# Editing a minibinder against a Flavonifractor protein

The target is a peptidoglycan binding-like domain-containing protein from Flavonifractor, possibly just one domain of it.

Target sequence: MYDWTPIPPGGRSAALQPAQAMFLELSQVLNGPQPGPVDGRHSGTSIQNVLWLQRMLGQAQTGVLDGPLFFRLAHLHRLCRRCGGT

Starting binder, 91 residues: HNNSFFSSEKAQVKLLILLFKDMAEDFEELIEELGGGRKEKAEEILREFIKLINKAERKFRRMGNISISDFKELFDELFDKSDELFDIVFQ

Here is the predicted structure of the unmutated complex.
């Protein structure tokens, strides 16, 4: 399983790319997430999408992507794929 | 204006309940790979996690008007339990 090092705003990590890809797909079916590059840079739209996810989940809006938040994102992404993006 | 407000909060509550159920399914599988006291501790927390999900579902089905604030305490507990499970499983 992933040994997730938290990615703070302004950080850079290849591990961010799967999350950015999930946010890109979510942006096509949900109004909150925005399309952005899948480049491993945690800036701009990447930060905005993590803040949106934290807000939607009712969590502290730190902009930090950590293991538990990534796990929740993956489950949300899976649910949206199963329901045709609903 | 009227339908979008209630539909949005009801949809958000339903989505969170489904998210927790999806997570519980994965935790069941992941916990089976653990051994000893670590597994026993995780199973105890998972039972409480599932009880909270069921409580949230029953509340959702019984309420006529759905507000996210009515579920805040339950969802806070669910997130806390999921963090505990995550830490045990993915140490």
């Amino acid at each position: 399983m992933y040994d997730w090092t938290p990615i703070p705003p302004g950080g850079r990590s290849a591990a961010l790319q799967p999350a950015q890809a999930m946010f890109l797909e979510l942006s096509q079916v949900l109004n909150g997430p925005q399309p952005g590059p899948v480049d491993g840079r945690h800036s701009g739209t990447s930060i905005q999408n993590v803040l949106w996810l934290q807000r939607m989940l009712g969590q502290a809006q730190t902009g930090v992507l950590d293991g538990p938040l990534f796990f929740r994102l993956a489950h949300l992404h899976r649910l949206c794929r199963r329901c045709g993006g609903t | 204006h009227n339908n979008s407000f209630f539909s949005s909060e009801k949809a958000q509550v339903k989505l969170l309940i489904l998210l927790f159920k999806d997570m519980a399914e994965d935790f069941e599988e992941l916990i089976e790979e653990l051994g000893g006291g670590r597994k026993e501790k995780a199973e105890e927390i998972l039972r409480e996690f599932i009880k909270l999900i069921n409580k949230a579902e029953r509340k959702f089905r019984r309420m006529g008007n759905i507000s996210i604030s009515d579920f805040k305490e339950l969802f806070d507990e669910l997130f806390d339990k999921s963090d505990e499970l995550f830490d045990i499983v993915f140490q």

The site is mostly helical. It combines the target's nonpolar M56, L57, F71, L76 and L79 with its polar R72, H75 and R78, and the binder faces it with helices 1 and 3. Each step edits the parent, the best design so far. All structures and outcomes here come from a structural model and remain unverified by experiment.

## Step 1: F90L

Is F90L affinity-enhancing, affinity-reducing or affinity-neutral?

Prediction: affinity-reducing. The binder's F90, in helix 3, rests against target F71. Leucine keeps that contact and also reaches target Y2, but may match an aromatic neighbour less well than a flat ring does.

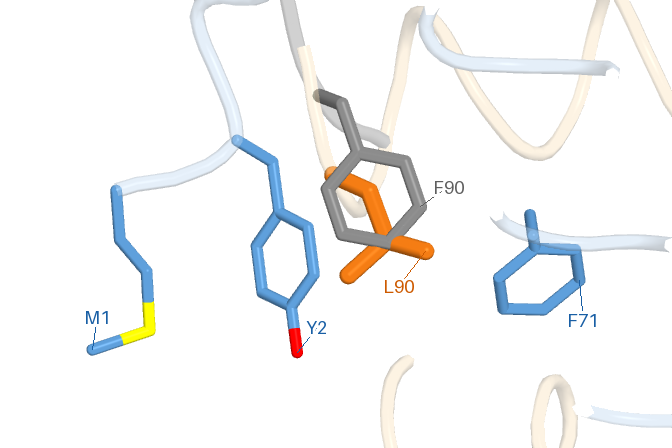
F90L beside target Y2 and F71, with the old side chain gray, the new one orange and target residues blue. Each close-up shows one of several predicted models, with close polar atoms joined by dashes; the discussion ignores those that don't recur across predictions.

## Step 2: D83F

Would swapping the parent for D83F improve our hit?

Prediction: no, a large setback. D83, in helix 3, forms a salt bridge with target R72, whereas the variant has no reliable bound pose. A bulky ring probably suits this polar spot poorly.

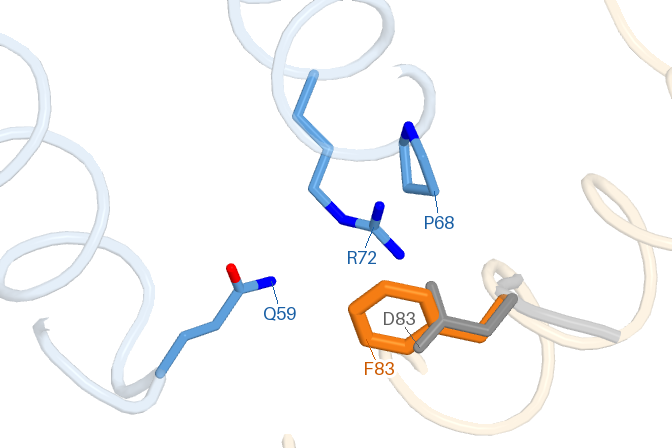
D83F with target Q59, P68 and R72.

## Step 3: L19P

Does L19P show enhanced affinity over the parent?

Prediction: no, greatly diminished. L19, in helix 1, nestles against target H75, L76 and L79. With proline, the binder cannot be placed confidently. Proline lacks a backbone amide hydrogen, so it may distort the helix as well as sacrifice packing.

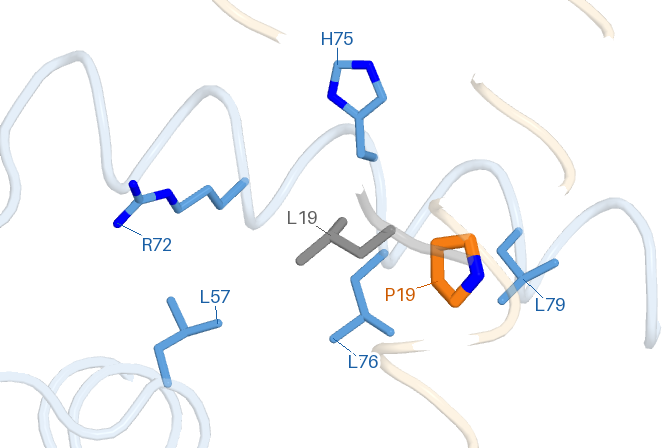
L19P with target H75, L76 and L79.

## Step 4: D22L+M23N+D83L+F90W

Before we order D22L+M23N+D83L+F90W, does it bind better or worse than the parent?

Prediction: much worse, with no dependable pose. In the parent, D22 and D83 pair with target R78 and R72, M23 lies against target F71, R72 and H75, and F90 meets target F71. Losing salt bridges while making M23 polar could be costly, but no single edit can be blamed.

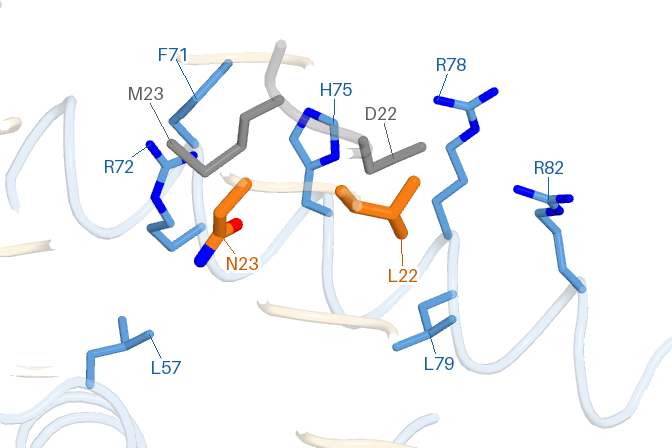
D22L and M23N with target F71, R72, H75 and R78.

## Step 5: D22Y+D83N+F86Y+F90L

Suppose we introduce D22Y+D83N+F86Y+F90L. What happens to binding?

Prediction: it probably weakens sharply, and the pose becomes uncertain. Both aspartates again lose their charge. F86, which covers target G67, P68 and F71, gains a hydroxyl, and F90 loses its ring. Their separate effects cannot be read from this variant.

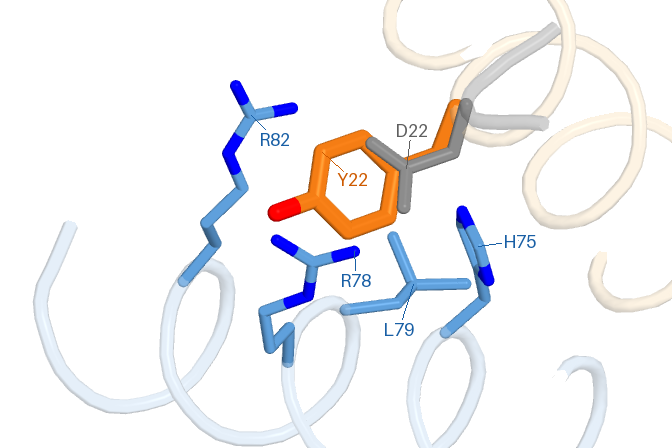
D22Y with target H75, R78, L79 and R82.

## Step 6: F90M

How would you categorise the effect of F90M on affinity?

Prediction: affinity-reducing. Methionine still touches target F71, so the contacts alone do not explain the drop. Perhaps a flexible chain packs less snugly than the ring.

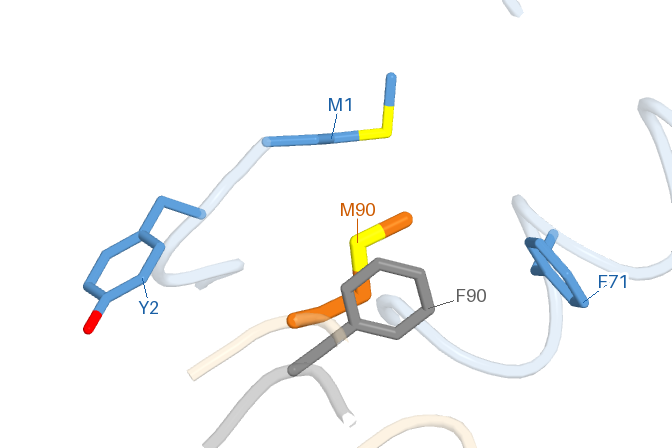
F90M with target M1, Y2 and F71.

## Step 7: D26T

Would replacing the parent with D26T improve our hit?

Prediction: yes, an improvement. D26, in helix 1, hydrogen-bonds to target H75 and forms a salt bridge with target R78. Threonine hydrogen-bonds to both, still packs against H75 and adds target F71, although the binder's D22 loses its hydrogen bond to H75. A hydroxyl beside a methyl seems to suit this boundary between polar and aromatic surface. D26T is carried forward.

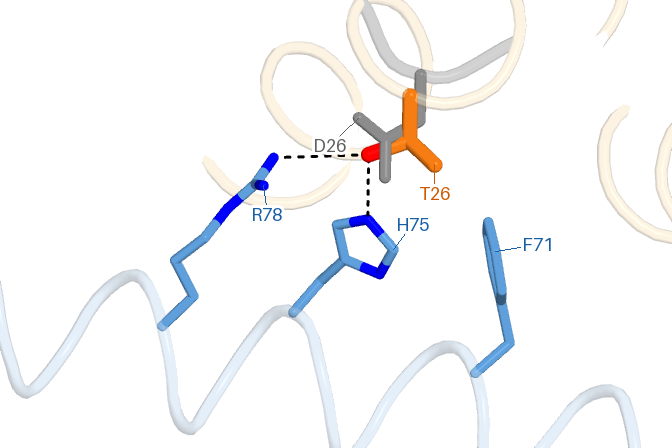
D26T with target F71, H75 and R78.

## Step 8: F90R

Does F90R have enhanced affinity relative to the new parent?

Prediction: no, diminished. F90 now touches target Y2 and F71, while arginine finds no lasting partner, plausibly because its charged tip prefers water. Elsewhere, the binder's D22 trades packing on target H75 for a hydrogen bond.

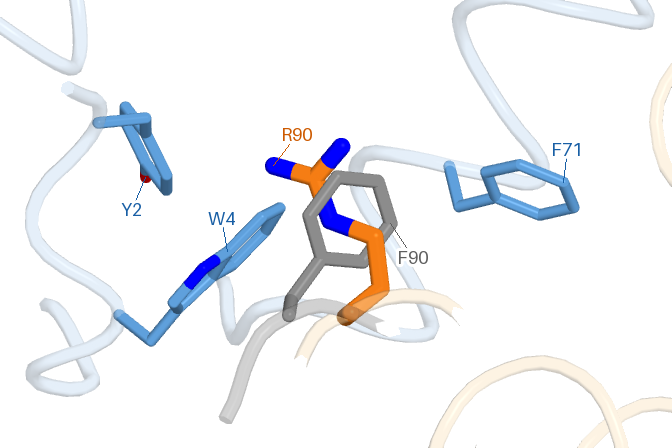
F90R with target Y2, W4 and F71.

## Step 9: L15V

If we order L15V, should we expect better or worse binding?

Prediction: much better. L15, in helix 1, leans on target L76, while valine only grazes target L76 and L79. The binder's loop residue F5, however, gains contact with target L76, L79 and C80, though binder S82 loses its hydrogen bond to target R72. The shorter side chain may make room for the F5 ring. L15V is carried forward.

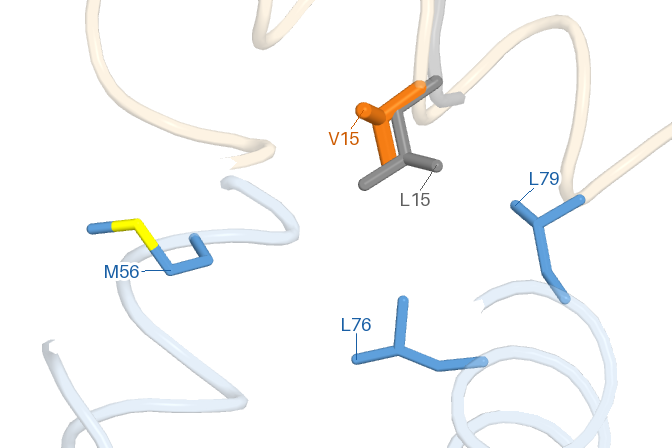
L15V with target M56, L76 and L79.

## Step 10: M23T

Suppose M23T is introduced. How does binding respond?

Prediction: it probably weakens greatly. M23, in helix 1, spans target F71, R72 and H75, but threonine reaches only F71. The side chain that helps at binder position 26 appears too short here.

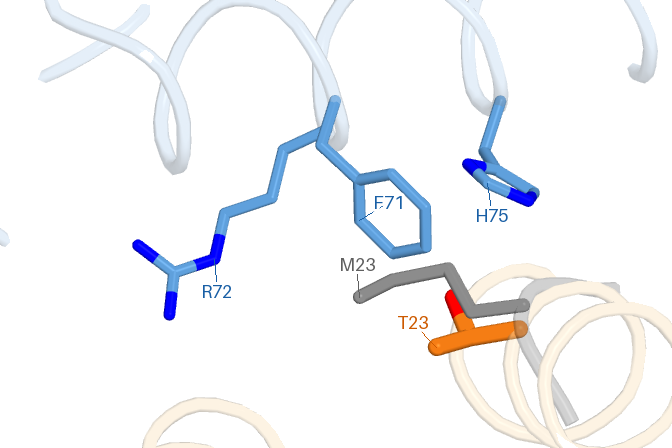
M23T with target F71, R72 and H75.

## Step 11: S7K+Q12H+F20L+D83N

Does S7K+Q12H+F20L+D83N enhance affinity, reduce it or leave it unchanged?

Prediction: affinity-enhancing. In helix 1, H12 keeps glutamine's hydrogen bond to the backbone of target M56 and adds packing against that residue. N83 replaces the salt bridge to target R72 with a hydrogen bond. Binder positions 7 and 20 make no sustained target contact before or after.

The binder's F5 also shifts from target L30, L76 and L79 to target W52, R55 and M56. No edit can be credited alone, but position 83 evidently can do without a charge. All four edits are carried forward.

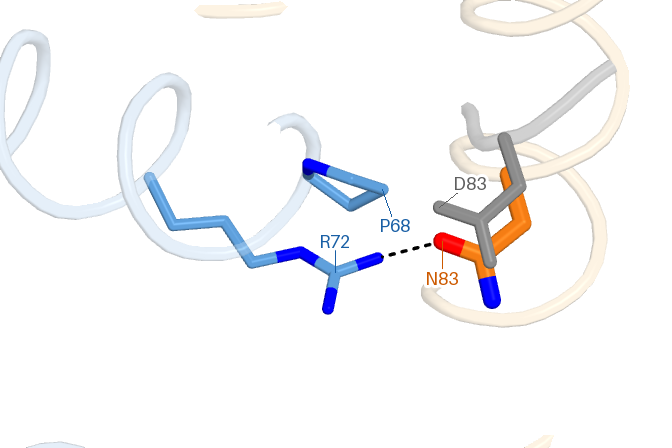
D83N with target P68 and R72.

## Step 12: F86Y

Would swapping this parent for F86Y be an improvement?

Prediction: no, a lateral change. Tyrosine keeps the ring's contacts with target G67, P68 and F71 but loses target Y2. The ring seems to do the work, with the hydroxyl merely tolerated. The parent keeps F86.

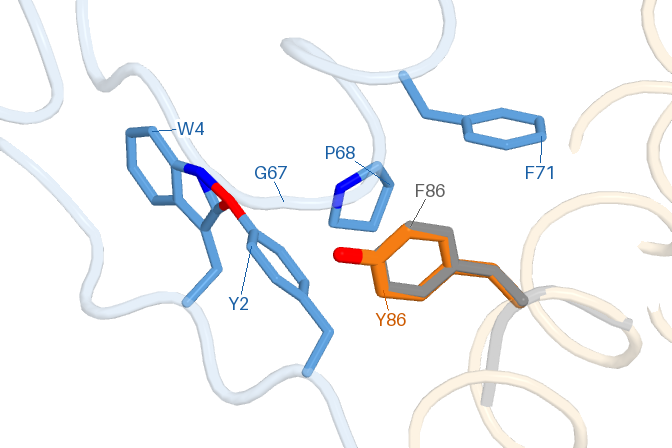
F86Y with target Y2, G67, P68 and F71.

## Step 13: F90M

Does F90M show enhanced affinity over the current parent?

Prediction: no, comparable. Methionine retains target F71 and gives up target Y2. The same edit is unfavorable in step 6, so its cost appears to depend on the surrounding design, in a way the contacts do not explain. F90 stays.

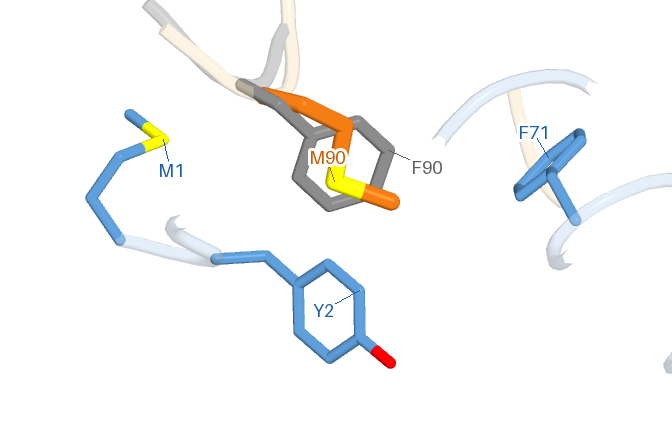
F90M with target M1, Y2 and F71.

## Step 14: L18Q+D22N+T26R+N83A

Is L18Q+D22N+T26R+N83A worth ordering: does it bind better or worse?

Prediction: far worse, with no trustworthy pose. In the parent, L18 touches target L79, D22 pairs with target R78 and R82, T26 hydrogen-bonds to target H75 and R78, and N83 to target R72. Removing an acid and adding arginine near the target's arginines could cause repulsion, though these edits are not tested separately.

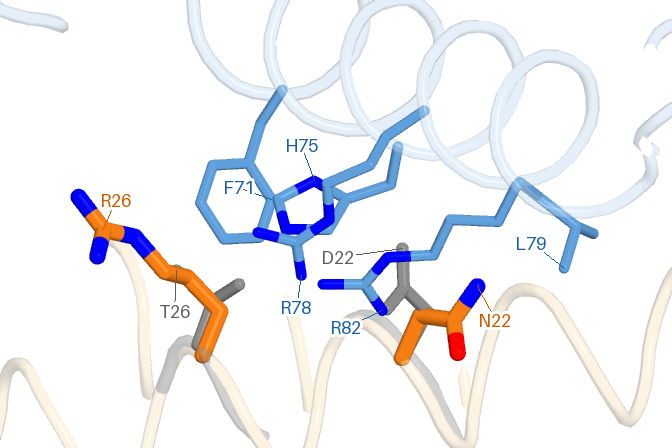
T26R and D22N, overlaid on the parent's pose, with target H75, R78 and R82.

## Step 15: L19F

Suppose we make L19F. What becomes of binding?

Prediction: it probably weakens markedly. Phenylalanine keeps leucine's contacts with target H75 and L76 and adds target L57 and R72. Yet binder L16 loses target L57, and binder F5 leaves target W52 and R55 for L30. The larger ring may crowd the interface and displace its neighbours.

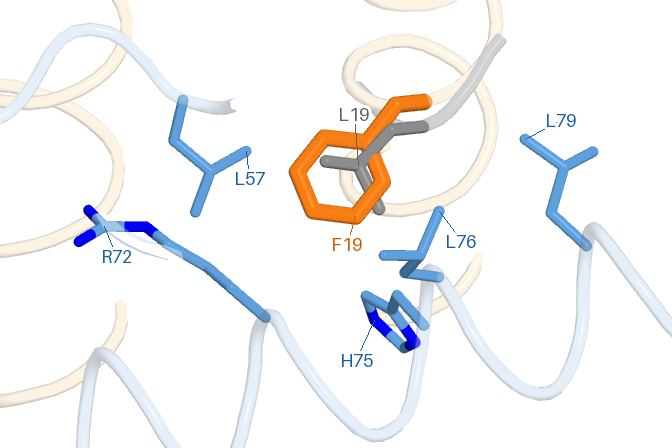
L19F with target L57, R72, H75 and L76.

## Step 16: L16W

Is L16W enhancing, reducing or neutral for affinity?

Prediction: strongly affinity-reducing. L16, in helix 1, sits against target L57. Tryptophan keeps this contact, packs against target M56 and hydrogen-bonds to its backbone. Meanwhile, binder F5 loses target W52, R55 and M56, suggesting that the added bulk pushes the loop aside.

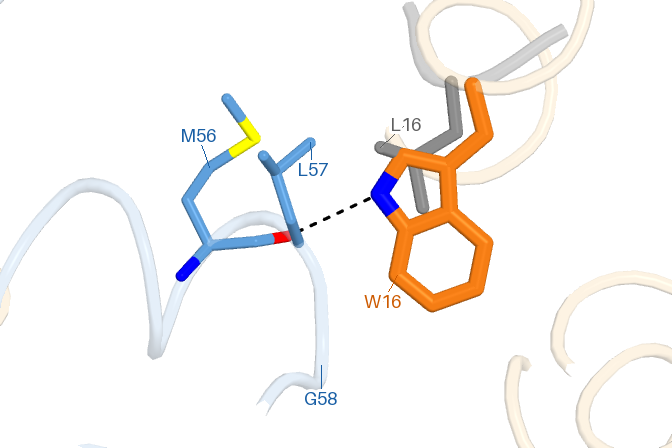
L16W with target M56, L57 and G58.

## What the target wants

The best design is S7K+Q12H+L15V+F20L+D26T+D83N, predicted to bind far better than the start, with a confidently modelled interface.

Final sequence: HNNSFFKSEKAHVKVLILLLKDMAETFEELIEELGGGRKEKAEEILREFIKLINKAERKFRRMGNISISDFKELFDELFDKSNELFDIVFQ

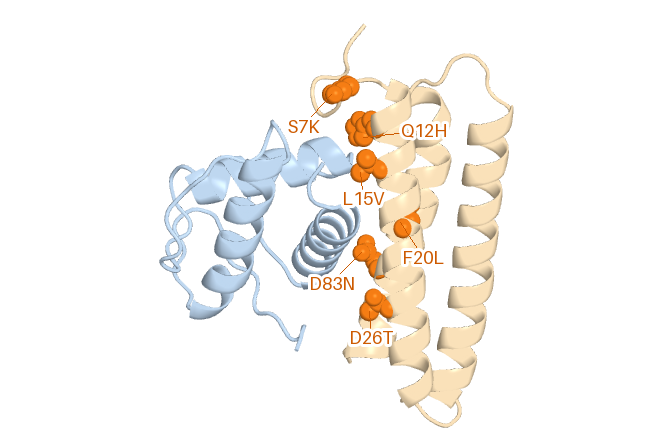
The final complex, with the target pale blue, the binder pale orange and side chains that differ from the start as orange spheres.

Along binder helix 1, the predictions favor nonpolar side chains of matched size: valine at 15, leucine at 16 and 19, and a long methionine at 23. These appear to leave room for the binder's F5, which ends up beside target M56 with binder H12. In helix 3, the favored design sets F79 against target L57 and R72, and F86 and F90 against target F71. Tyrosine is tolerated at 86, while no replacement tried at 90 beats phenylalanine.

For the target's arginines, the predictions favor polar partners: threonine at binder position 26, and asparagine or aspartate at 83. Binder D22 and E25 supply salt bridges in the final model, though neither is tested alone. The edits to avoid are proline at 19, large rings at 16, 19 or 83, shortening M23 to threonine, arginine at 90, and stripping several polar contacts at once.